# Mutating a minibinder against an NTF2 family protein

The target was a nuclear transport factor 2 (NTF2) family protein from Reichenbachiella sp., or possibly one domain of it.

Target sequence: MNINEIAEKLAAYCREGNWSGAQEALYAENAVSLEPAGAPNERTEGLEAIKKKGEDFDKMIEKVHSVKISEPLVADRFFTLTTFMEADFIGMGKITMEEVCVYEVADGKIVKEQFFYTPAPQG

The binder was a helical miniprotein of 74 residues.

Starting sequence: SIAERILEELIIRKKKSKHPVLRKVLGLAIFYTAKRNGLDVDPDDIDSDVDFEGNIISFFLIRFAINHVRRQLQ

Here is the predicted structure of the unmutated complex.
């Protein structure tokens, strides 16, 4: 599967809210997930840990109001997209979130994901 | 300070919560808030259900918890 096909499939999974399906179909077992620098758990190694992170995130969602995923942009072995979500979260009310996602592909699989968004404000 | 007030409220919310994932999120939010601001916290407020080995919580959730408290203190 070439990178253009992987990028289109990932975007399609995300638009359906099916991140777990994307991980099962498109990720390498040794994939790495990166949060912004300075995060408490900045680096997550391995597909099993990435799946658990997603499962715990999903458990916090009470209701999804909106999901919007950009068209992917591909360059070399990387592709990027932006995500937007509005949802009700347990104990936190309604939240909107946006991020830039960058993915690295090797051997027909996603081997790295990296997320970019502003960290919590100081204070 | 505002950081100390946020930290105090996160601790209160963690003590009241029975939701396993929310407790992990709040424990990490307490840890992160204290660390960024050079504040001391009781280890019992952050480590009982929240130890970092093998447990991975999206930084989004940590950020959401802190901002939710910040908004309510304003």

The site on the target combined a helix bearing Phe57 and Met60, strands bearing Phe89, Met92, Ile95 and Met97, a loop around Pro40, and the tail from Tyr117 to Gly123. The binder met it mainly with helix 2, helix 4 and the loop leading into helix 4.

Every structure and effect on binding described here was computed, not measured. Each mutant was made from, and compared with, the best design so far, called the baseline.

## 1. Ala65Ser/Ile66Met

This pair was predicted to destabilize the complex severely. In helix 4, Ala65 had rested against target Met92, while Ile66 only grazed target Ala120. The mutant could not be placed reliably on the target, so there were no new contacts to interpret. A hydroxyl beside the methionine may have been unfavorable, but either mutation could have been responsible.

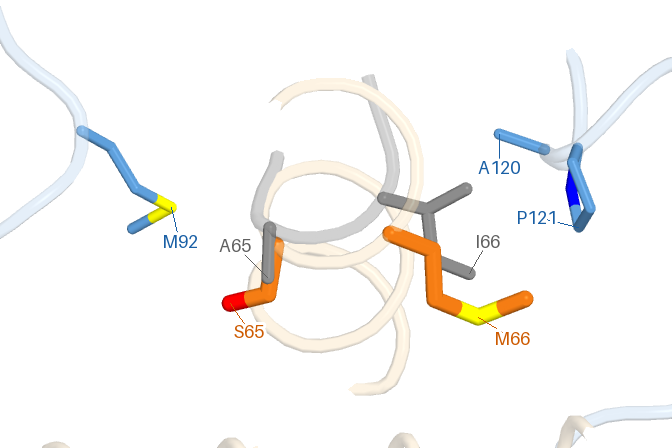
Ala65Ser/Ile66Met near target Met92, Ala120 and Pro121, with old side chains in gray, new ones in orange and target residues in blue. These views use one predicted model apiece and draw its polar contacts as dashes; the text goes by what most predictions agree on, which may be fewer bonds.

## 2. Leu22Tyr/Phe60Ile

This mutant was predicted to be a stronger binder than the baseline. Leu22 in helix 2 had touched only target Met60. Tyrosine also reached target Ile90, Gly91 and Met92, and hydrogen-bonded to the Gly91 backbone. In helix 4, Ile60 kept the phenylalanine's contacts with target Met97, Glu99 and Tyr117 and added Phe57, although binder Ser58 and Ala65 lost contacts. A long aromatic with a polar tip plausibly suited a greasy patch edged by exposed backbone, but the credit could not be divided. Both mutations were carried forward.

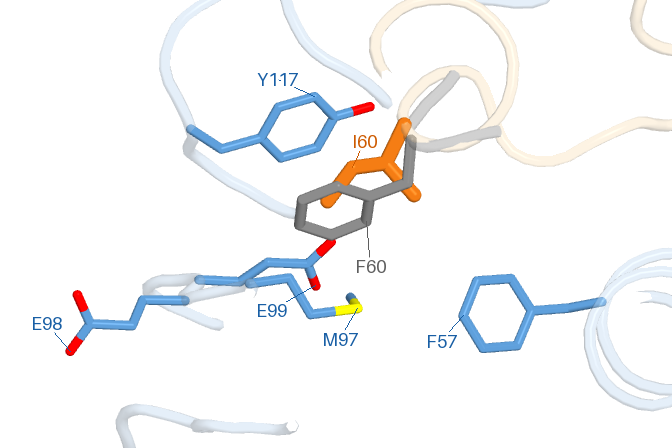
Phe60Ile with target Phe57, Met97, Glu99 and Tyr117.

## 3. Ile56His/Arg63Leu

These substitutions enhanced predicted affinity. In the loop, His56 lay along target Ala49 and Lys53, as isoleucine had, and added Lys52. Leu63 in helix 4 stayed against target Tyr117 and Pro119 but gave up the arginine's contact with Ala120 and its hydrogen bond to the Thr118 backbone. Binder Arg36 and Ile66 also lost contacts with the tail. With so much lost, the contacts did not readily explain the gain, though leucine may have suited the tyrosine and proline rings. Both mutations entered the baseline.

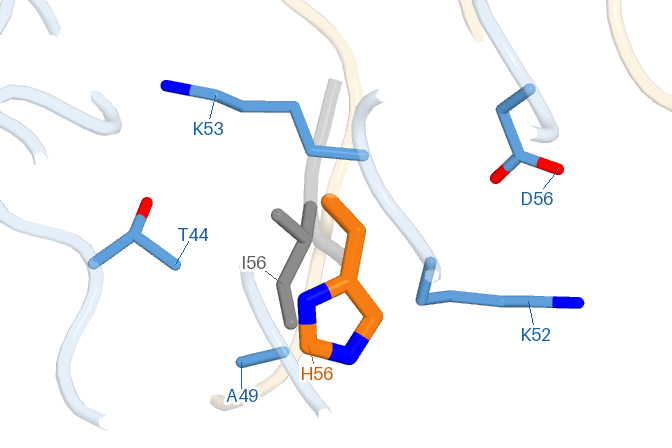
Ile56His with target Ala49, Lys52, Lys53 and Asp56.

## 4. Glu8Arg/Phe59Asp/Phe64Leu

The modelled interface bound about as well as before. Position 8 in helix 1 made no lasting target contact in either form. At the start of helix 4, Asp59 gave up the phenylalanine's contact with target Tyr117 but hydrogen-bonded to the backbone of Asn41 and Glu42, at the price of approaching the like-charged Glu35. Leu64 kept target Met92 and Ile95 but no longer reached Phe89 or Met97. New polar bonds may have offset poorer hydrophobic packing. The baseline was unchanged.

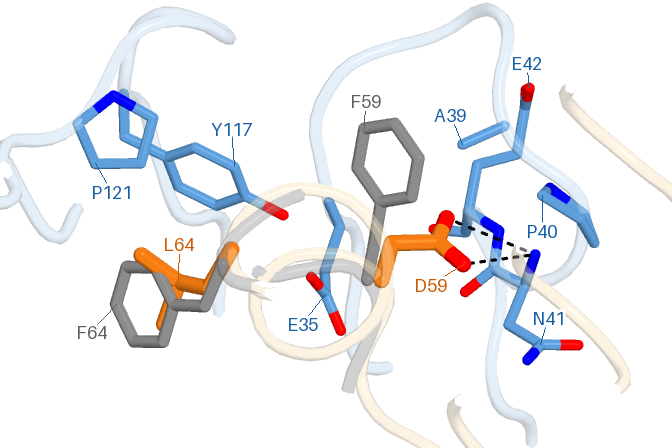
Phe59Asp and Phe64Leu with target Glu35, Pro40, Asn41, Glu42 and Tyr117.

## 5. Tyr32Ile/Phe59Tyr/Ile60Gln

The prediction rated this mutant roughly equivalent to the baseline. Ile32 in helix 2 still touched target Pro40, and Tyr59 kept the phenylalanine's contacts while adding Pro119. Gln60 hydrogen-bonded to target Glu99 but lost Met97 and the backbone bond to Tyr117. Position 60 bordered both polar and nonpolar groups, so this may have been an even exchange. None of the three was kept.

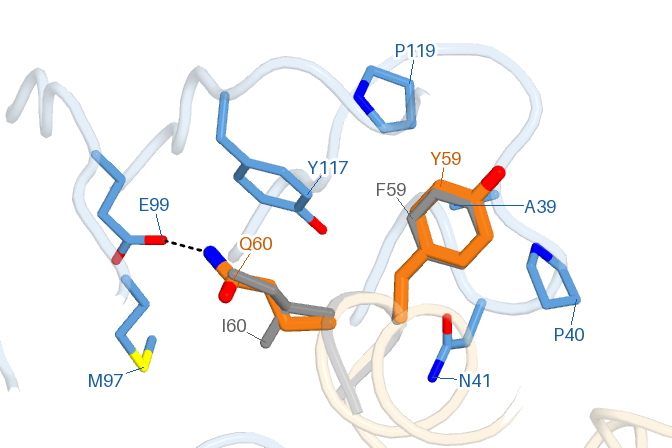
Phe59Tyr and Ile60Gln with target Pro40, Met97, Glu99, Tyr117 and Pro119.

## 6. Val21Leu/Phe64Ile

These mutations destabilized the modelled complex and were dropped. Leu21 in helix 2 met the same target residues as valine: Asp56, Lys59 and Met60. Ile64 retained target Phe89, Met92 and Ile95 but fell short of Met97. Like leucine before it, isoleucine covered less of this hydrophobic patch than the phenyl ring did, a plausible cost, although a contribution from Leu21 could not be excluded.

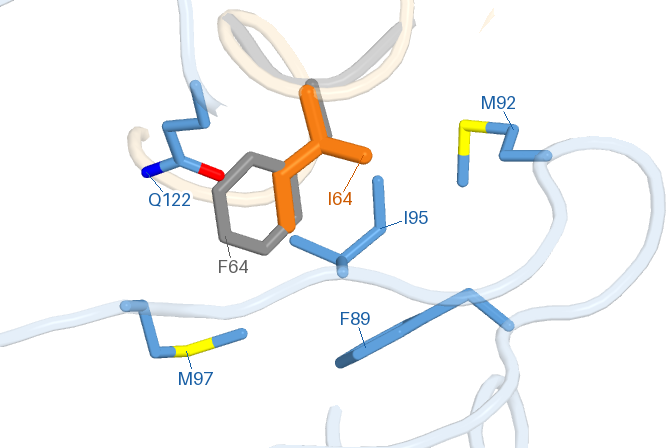
Phe64Ile with target Phe89, Met92, Ile95 and Met97.

## 7. His56Pro/Ile57Asn/Phe59Trp

This mutant was a weaker predicted binder, and the baseline stood. Pro56 lost target Ala49. Its loop neighbor Asn57 preserved the backbone hydrogen bond to target Asn41 but lost the isoleucine's contact with Asp56. Trp59, for all its bulk, reached nothing that phenylalanine had not, and binder Tyr22 slipped off target Met92. Thinner packing along the target helix may have accounted for the decline.

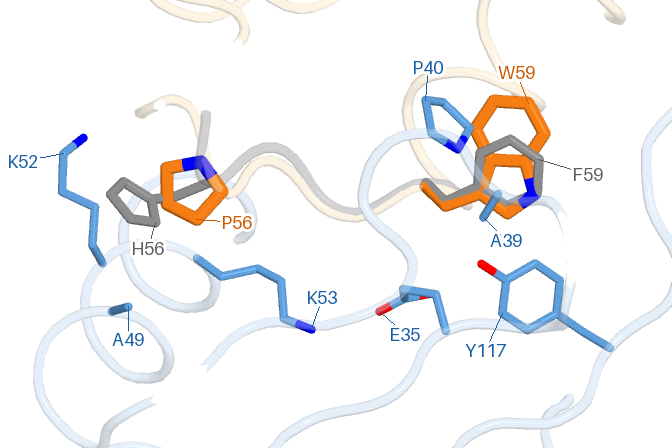
Phe59Trp and His56Pro with target Glu35, Pro40, Ala49, Lys52, Lys53 and Tyr117.

## 8. Tyr22Met/Val25Trp

These helix 2 substitutions sharply reduced predicted affinity and were rejected. Met22 lost target Ile90 and, lacking a hydroxyl, the bond to Gly91. Trp25 extended beyond the valine's contact with target Met60 to reach Met92, while binder Phe64 lost both Phe89 and Met92. The indole may have crowded Phe64 out of its patch, compounding the loss of the tyrosine.

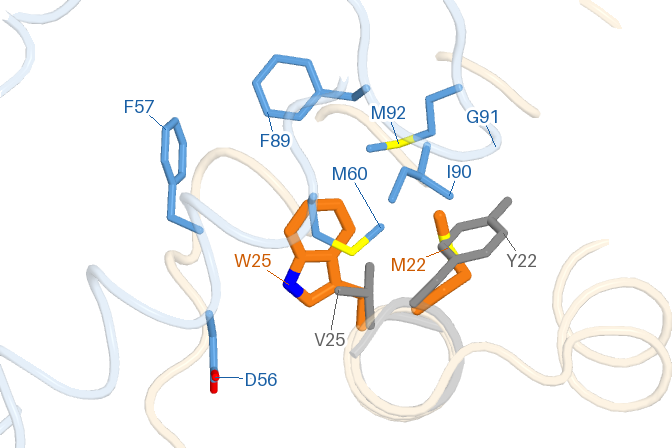
Tyr22Met and Val25Trp with target Met60, Phe89, Ile90, Gly91 and Met92.

## 9. Arg13Glu/Phe64Lys/Asn67Phe

Here the interface was predicted to bind worse. Position 13 in helix 1 only brushed target Gly91 with either charge. Lys64 lay along target Ile95 and Met97 and bonded to the Thr96 backbone, but abandoned Phe89 and Met92, and binder His68 lost its bond to the Met92 backbone. Phe67, further along helix 4, found target Pro121, where asparagine had made no stable contact. That addition probably could not repay the loss of the ring at 64, and the mutant was set aside.

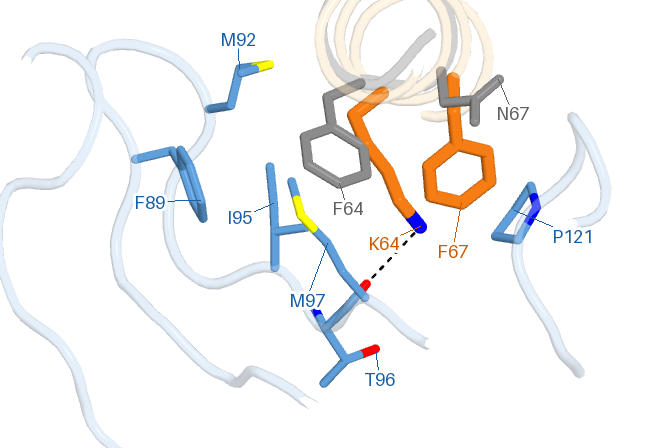
Phe64Lys and Asn67Phe with target Phe89, Met92, Ile95, Thr96, Met97 and Pro121.

## 10. Ile30Ala/Ser58Pro/Phe59Asp

The prediction placed this mutant above the baseline. Position 30 in helix 2 stayed clear of the target. Ser58 had only skimmed the surface, whereas proline settled against target Lys53 and Phe57 and may have stiffened the loop. Asp59 again traded target Tyr117 for bonds to the Asn41 and Glu42 backbone, and binder Tyr32 spread onto target Gly38 and Ala39.

Backbone amides make good partners for a carboxylate, which may have outweighed repulsion from target Glu35. Unlike mutant 4, this one retained Phe64, but the other differences prevented crediting Asp59 alone. All three mutations were carried forward.

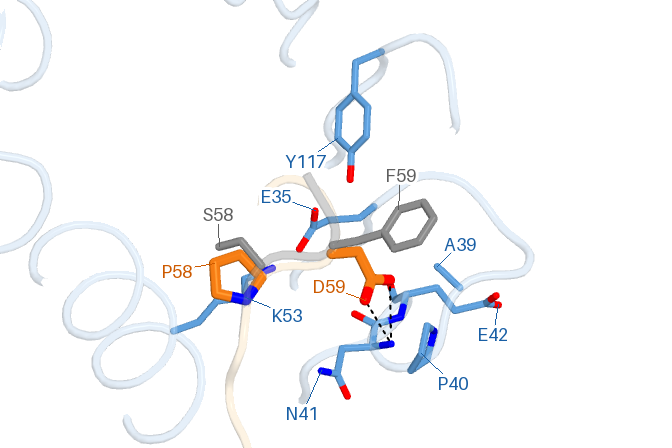
Phe59Asp and Ser58Pro with target Glu35, Pro40, Asn41, Glu42, Lys53 and Tyr117.

## 11. Pro58His/Leu61Phe

This pair greatly destabilized the predicted complex and was discarded. His58 kept the proline's contacts and added a hydrogen bond to target Glu35. In helix 4, Phe61 kept the leucine's partners, target Phe57, Met60 and Phe89, and added Met92. Binder Ala3, Tyr22 and Tyr32 lost contacts, while others gained them. The contacts alone did not explain so large a drop; overfilling the space at 61 or losing the proline's rigidity might have.

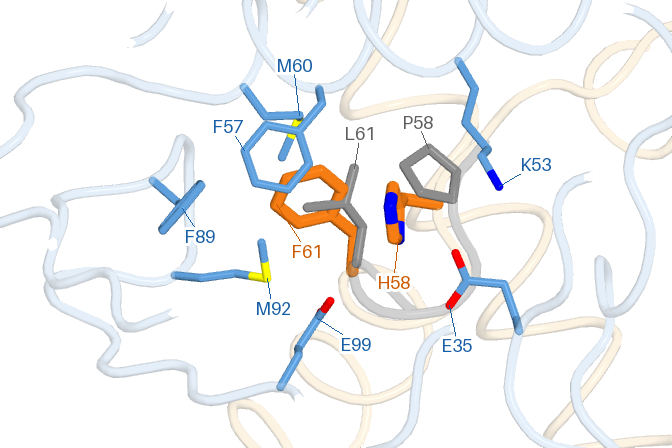
Leu61Phe and Pro58His with target Glu35, Lys53, Phe57, Met60, Phe89 and Met92.

## 12. Val25Leu/Arg36Met

This helix 2 mutant was predicted to bind more weakly and was not kept. Arg36 had hydrogen-bonded to the backbone of target Ala120 and Pro121, whereas methionine, with no side-chain donor, let go of the tail. Leu25 reached target Met60 and Met92, where valine had just grazed Met60, but binder Tyr22 lost Met92. As with tryptophan, extra bulk at 25 seemed to displace a neighbor, so either mutation could have been costly.

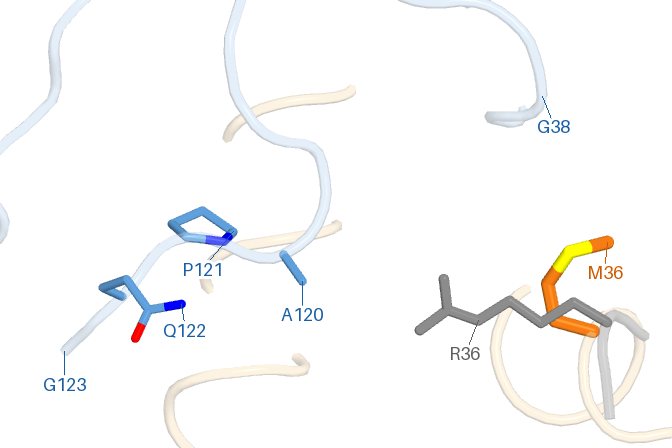
Arg36Met with target Gly38 and the tail from Ala120 to Gly123.

## 13. Val21Thr/Asn67Tyr/Arg70Met

These substitutions lowered predicted affinity, leaving the baseline in place. Thr21 kept target Lys59 and Met60 but lost Asp56. Tyr67 lay against target Pro119 and Pro121. Near the end of helix 4, however, Met70 made none of the arginine's bonds to the Pro121 and Gly123 backbone, and binder Arg36 lost part of its hold on the tail. Covering the prolines apparently did not compensate for these losses.

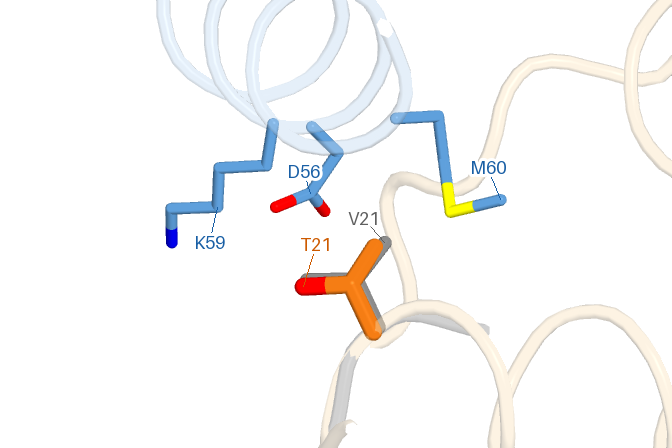
Val21Thr with target Asp56, Lys59 and Met60.

## 14. Ala3Leu/Asn37Leu/Arg70Glu

The modelled interface bound worse, and these mutations were dropped. Leu3 in helix 1 touched target Gly123 as alanine had, while Leu37 in helix 2 lost the asparagine's contact with it. Glu70 only brushed target Pro121, and binder Arg36 lost its bond to Ala120. A carboxylate cannot donate hydrogen bonds to backbone carbonyls, so this result and the one with Met70 both suggested that the tail favored arginine here.

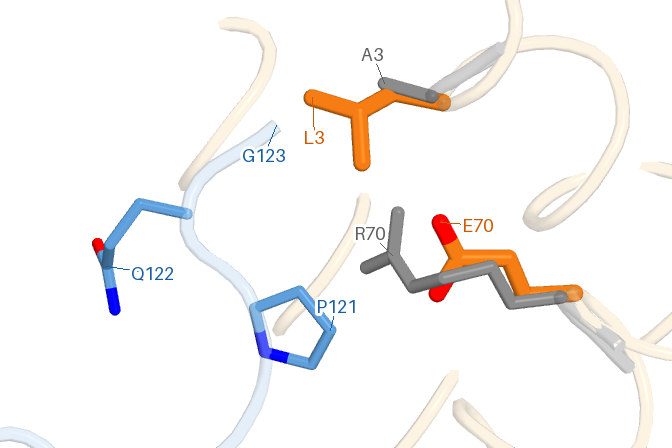
Arg70Glu and Ala3Leu with target Pro121, Gln122 and Gly123.

## 15. Tyr32Met/Leu61Asp/Leu63Val

The prediction put this mutant far below the baseline, with no trustworthy bound arrangement, and it was rejected. Tyr32 had covered target Gly38 through Pro40, and Leu63 had met Tyr117, Pro119 and Ala120. Leu61 had sat among target Phe57, Met60 and Phe89, where a charge would be expensive to bury. Asp61 was therefore the likeliest cause, though it was not tested alone.

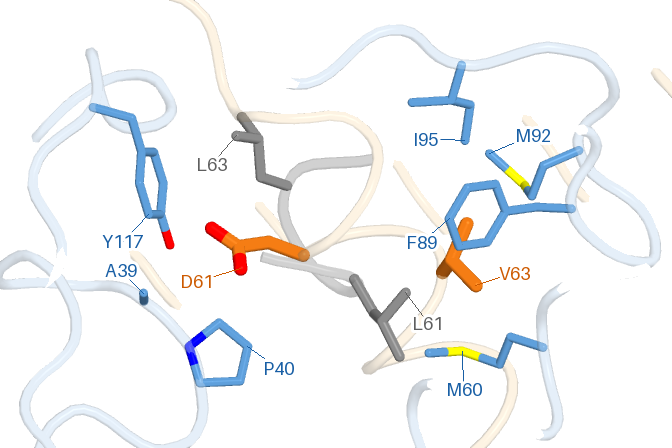
Leu61Asp and Leu63Val with target Pro40, Met60, Phe89, Met92 and Tyr117.

## 16. Tyr22Met/His56Gln

This pair was predicted to destabilize the complex markedly, and the baseline held. The binder shifted on the target. Met22 kept target Gly91 and Met92 but lost Met60, Ile90 and the hydrogen bond. Gln56 left the histidine's place along target Ala49, Lys52 and Lys53, merely grazing Asn41 and Asp56. Weakening two separate footholds may have let the binder slide.

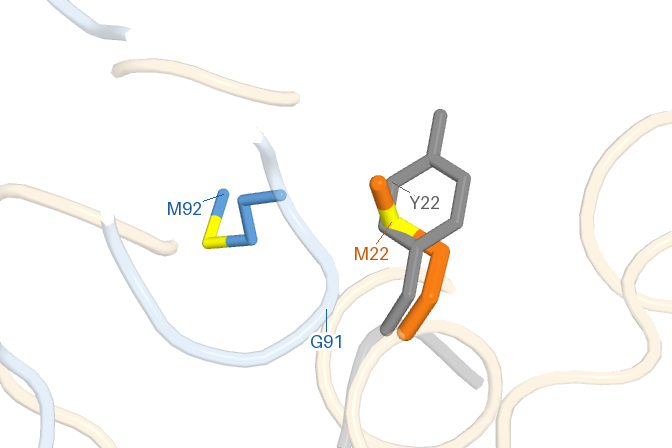
Tyr22Met with target Gly91 and Met92, the old binder superimposed on the new pose.

## 17. Tyr22Asn/Pro58Ala/Phe64Met

This mutant was a far weaker predicted binder and was not kept. No dependable complex emerged, so only the old contacts offered clues. Asparagine was probably too short and polar to span target Met60 to Met92 as Tyr22 had. The mutant also lacked the proline against target Lys53 and Phe57 and the phenyl ring on the strands, and the three effects could not be separated.

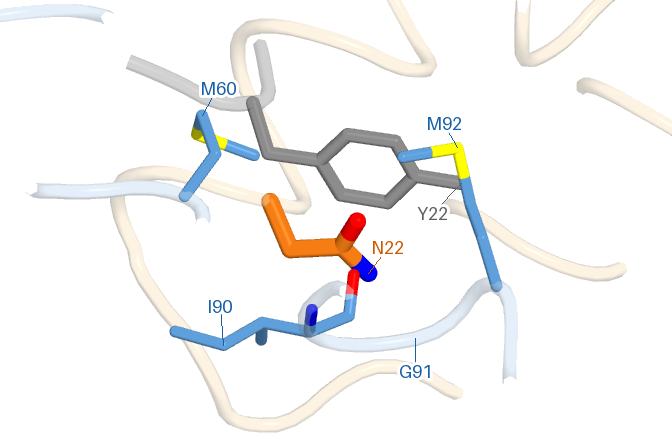
Tyr22Asn with target Met60, Ile90, Gly91 and Met92.

## The best design

Mutant 10 was the best overall, predicted to bind far better than the starting design and with a confidently modelled interface. It carried Leu22Tyr/Ile30Ala/Ile56His/Ser58Pro/Phe59Asp/Phe60Ile/Arg63Leu.

Final sequence: SIAERILEELIIRKKKSKHPVYRKVLGLAAFYTAKRNGLDVDPDDIDSDVDFEGNHIPDILILFAINHVRRQLQ

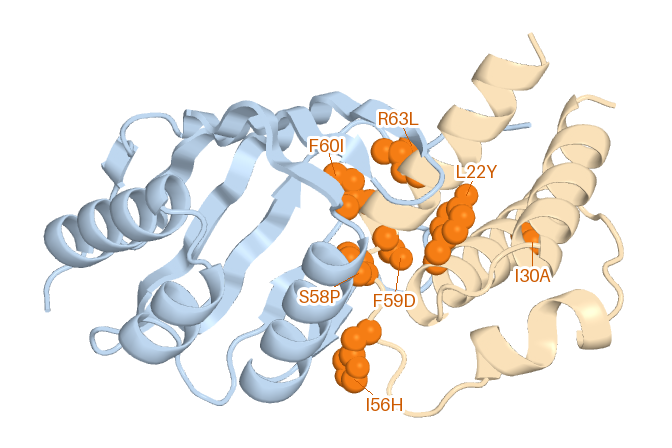
The final complex, with the target in pale blue, the binder in pale orange and side chains that differ from the start as orange spheres.

## What this target wants from a binder

Because mutations always came in groups, each preference is an inference. The predictions favored a closely fitted hydrophobic center: binder Leu61 against target Phe57, Met60 and Phe89, Phe64 across the strands, and Tyr22 spanning target Met60 to Met92 while bonding to Gly91. Every mutant that replaced Tyr22 or Leu61 fared far worse, and none that replaced Phe64 improved.

Around that center, they favored binder His56 and Pro58 along the target helix, Asp59 against the backbone of target Asn41 and Glu42, and aliphatic Ile60 and Leu63 beside target Tyr117. The target's tail appeared to want hydrogen-bond donors, supplied by binder Arg36 and Arg70.

The predictions argued against extra bulk at binder positions 25 and 61, charge at 61 or 64, and removing either of those arginines. Added contacts often failed to help when established ones were lost alongside them.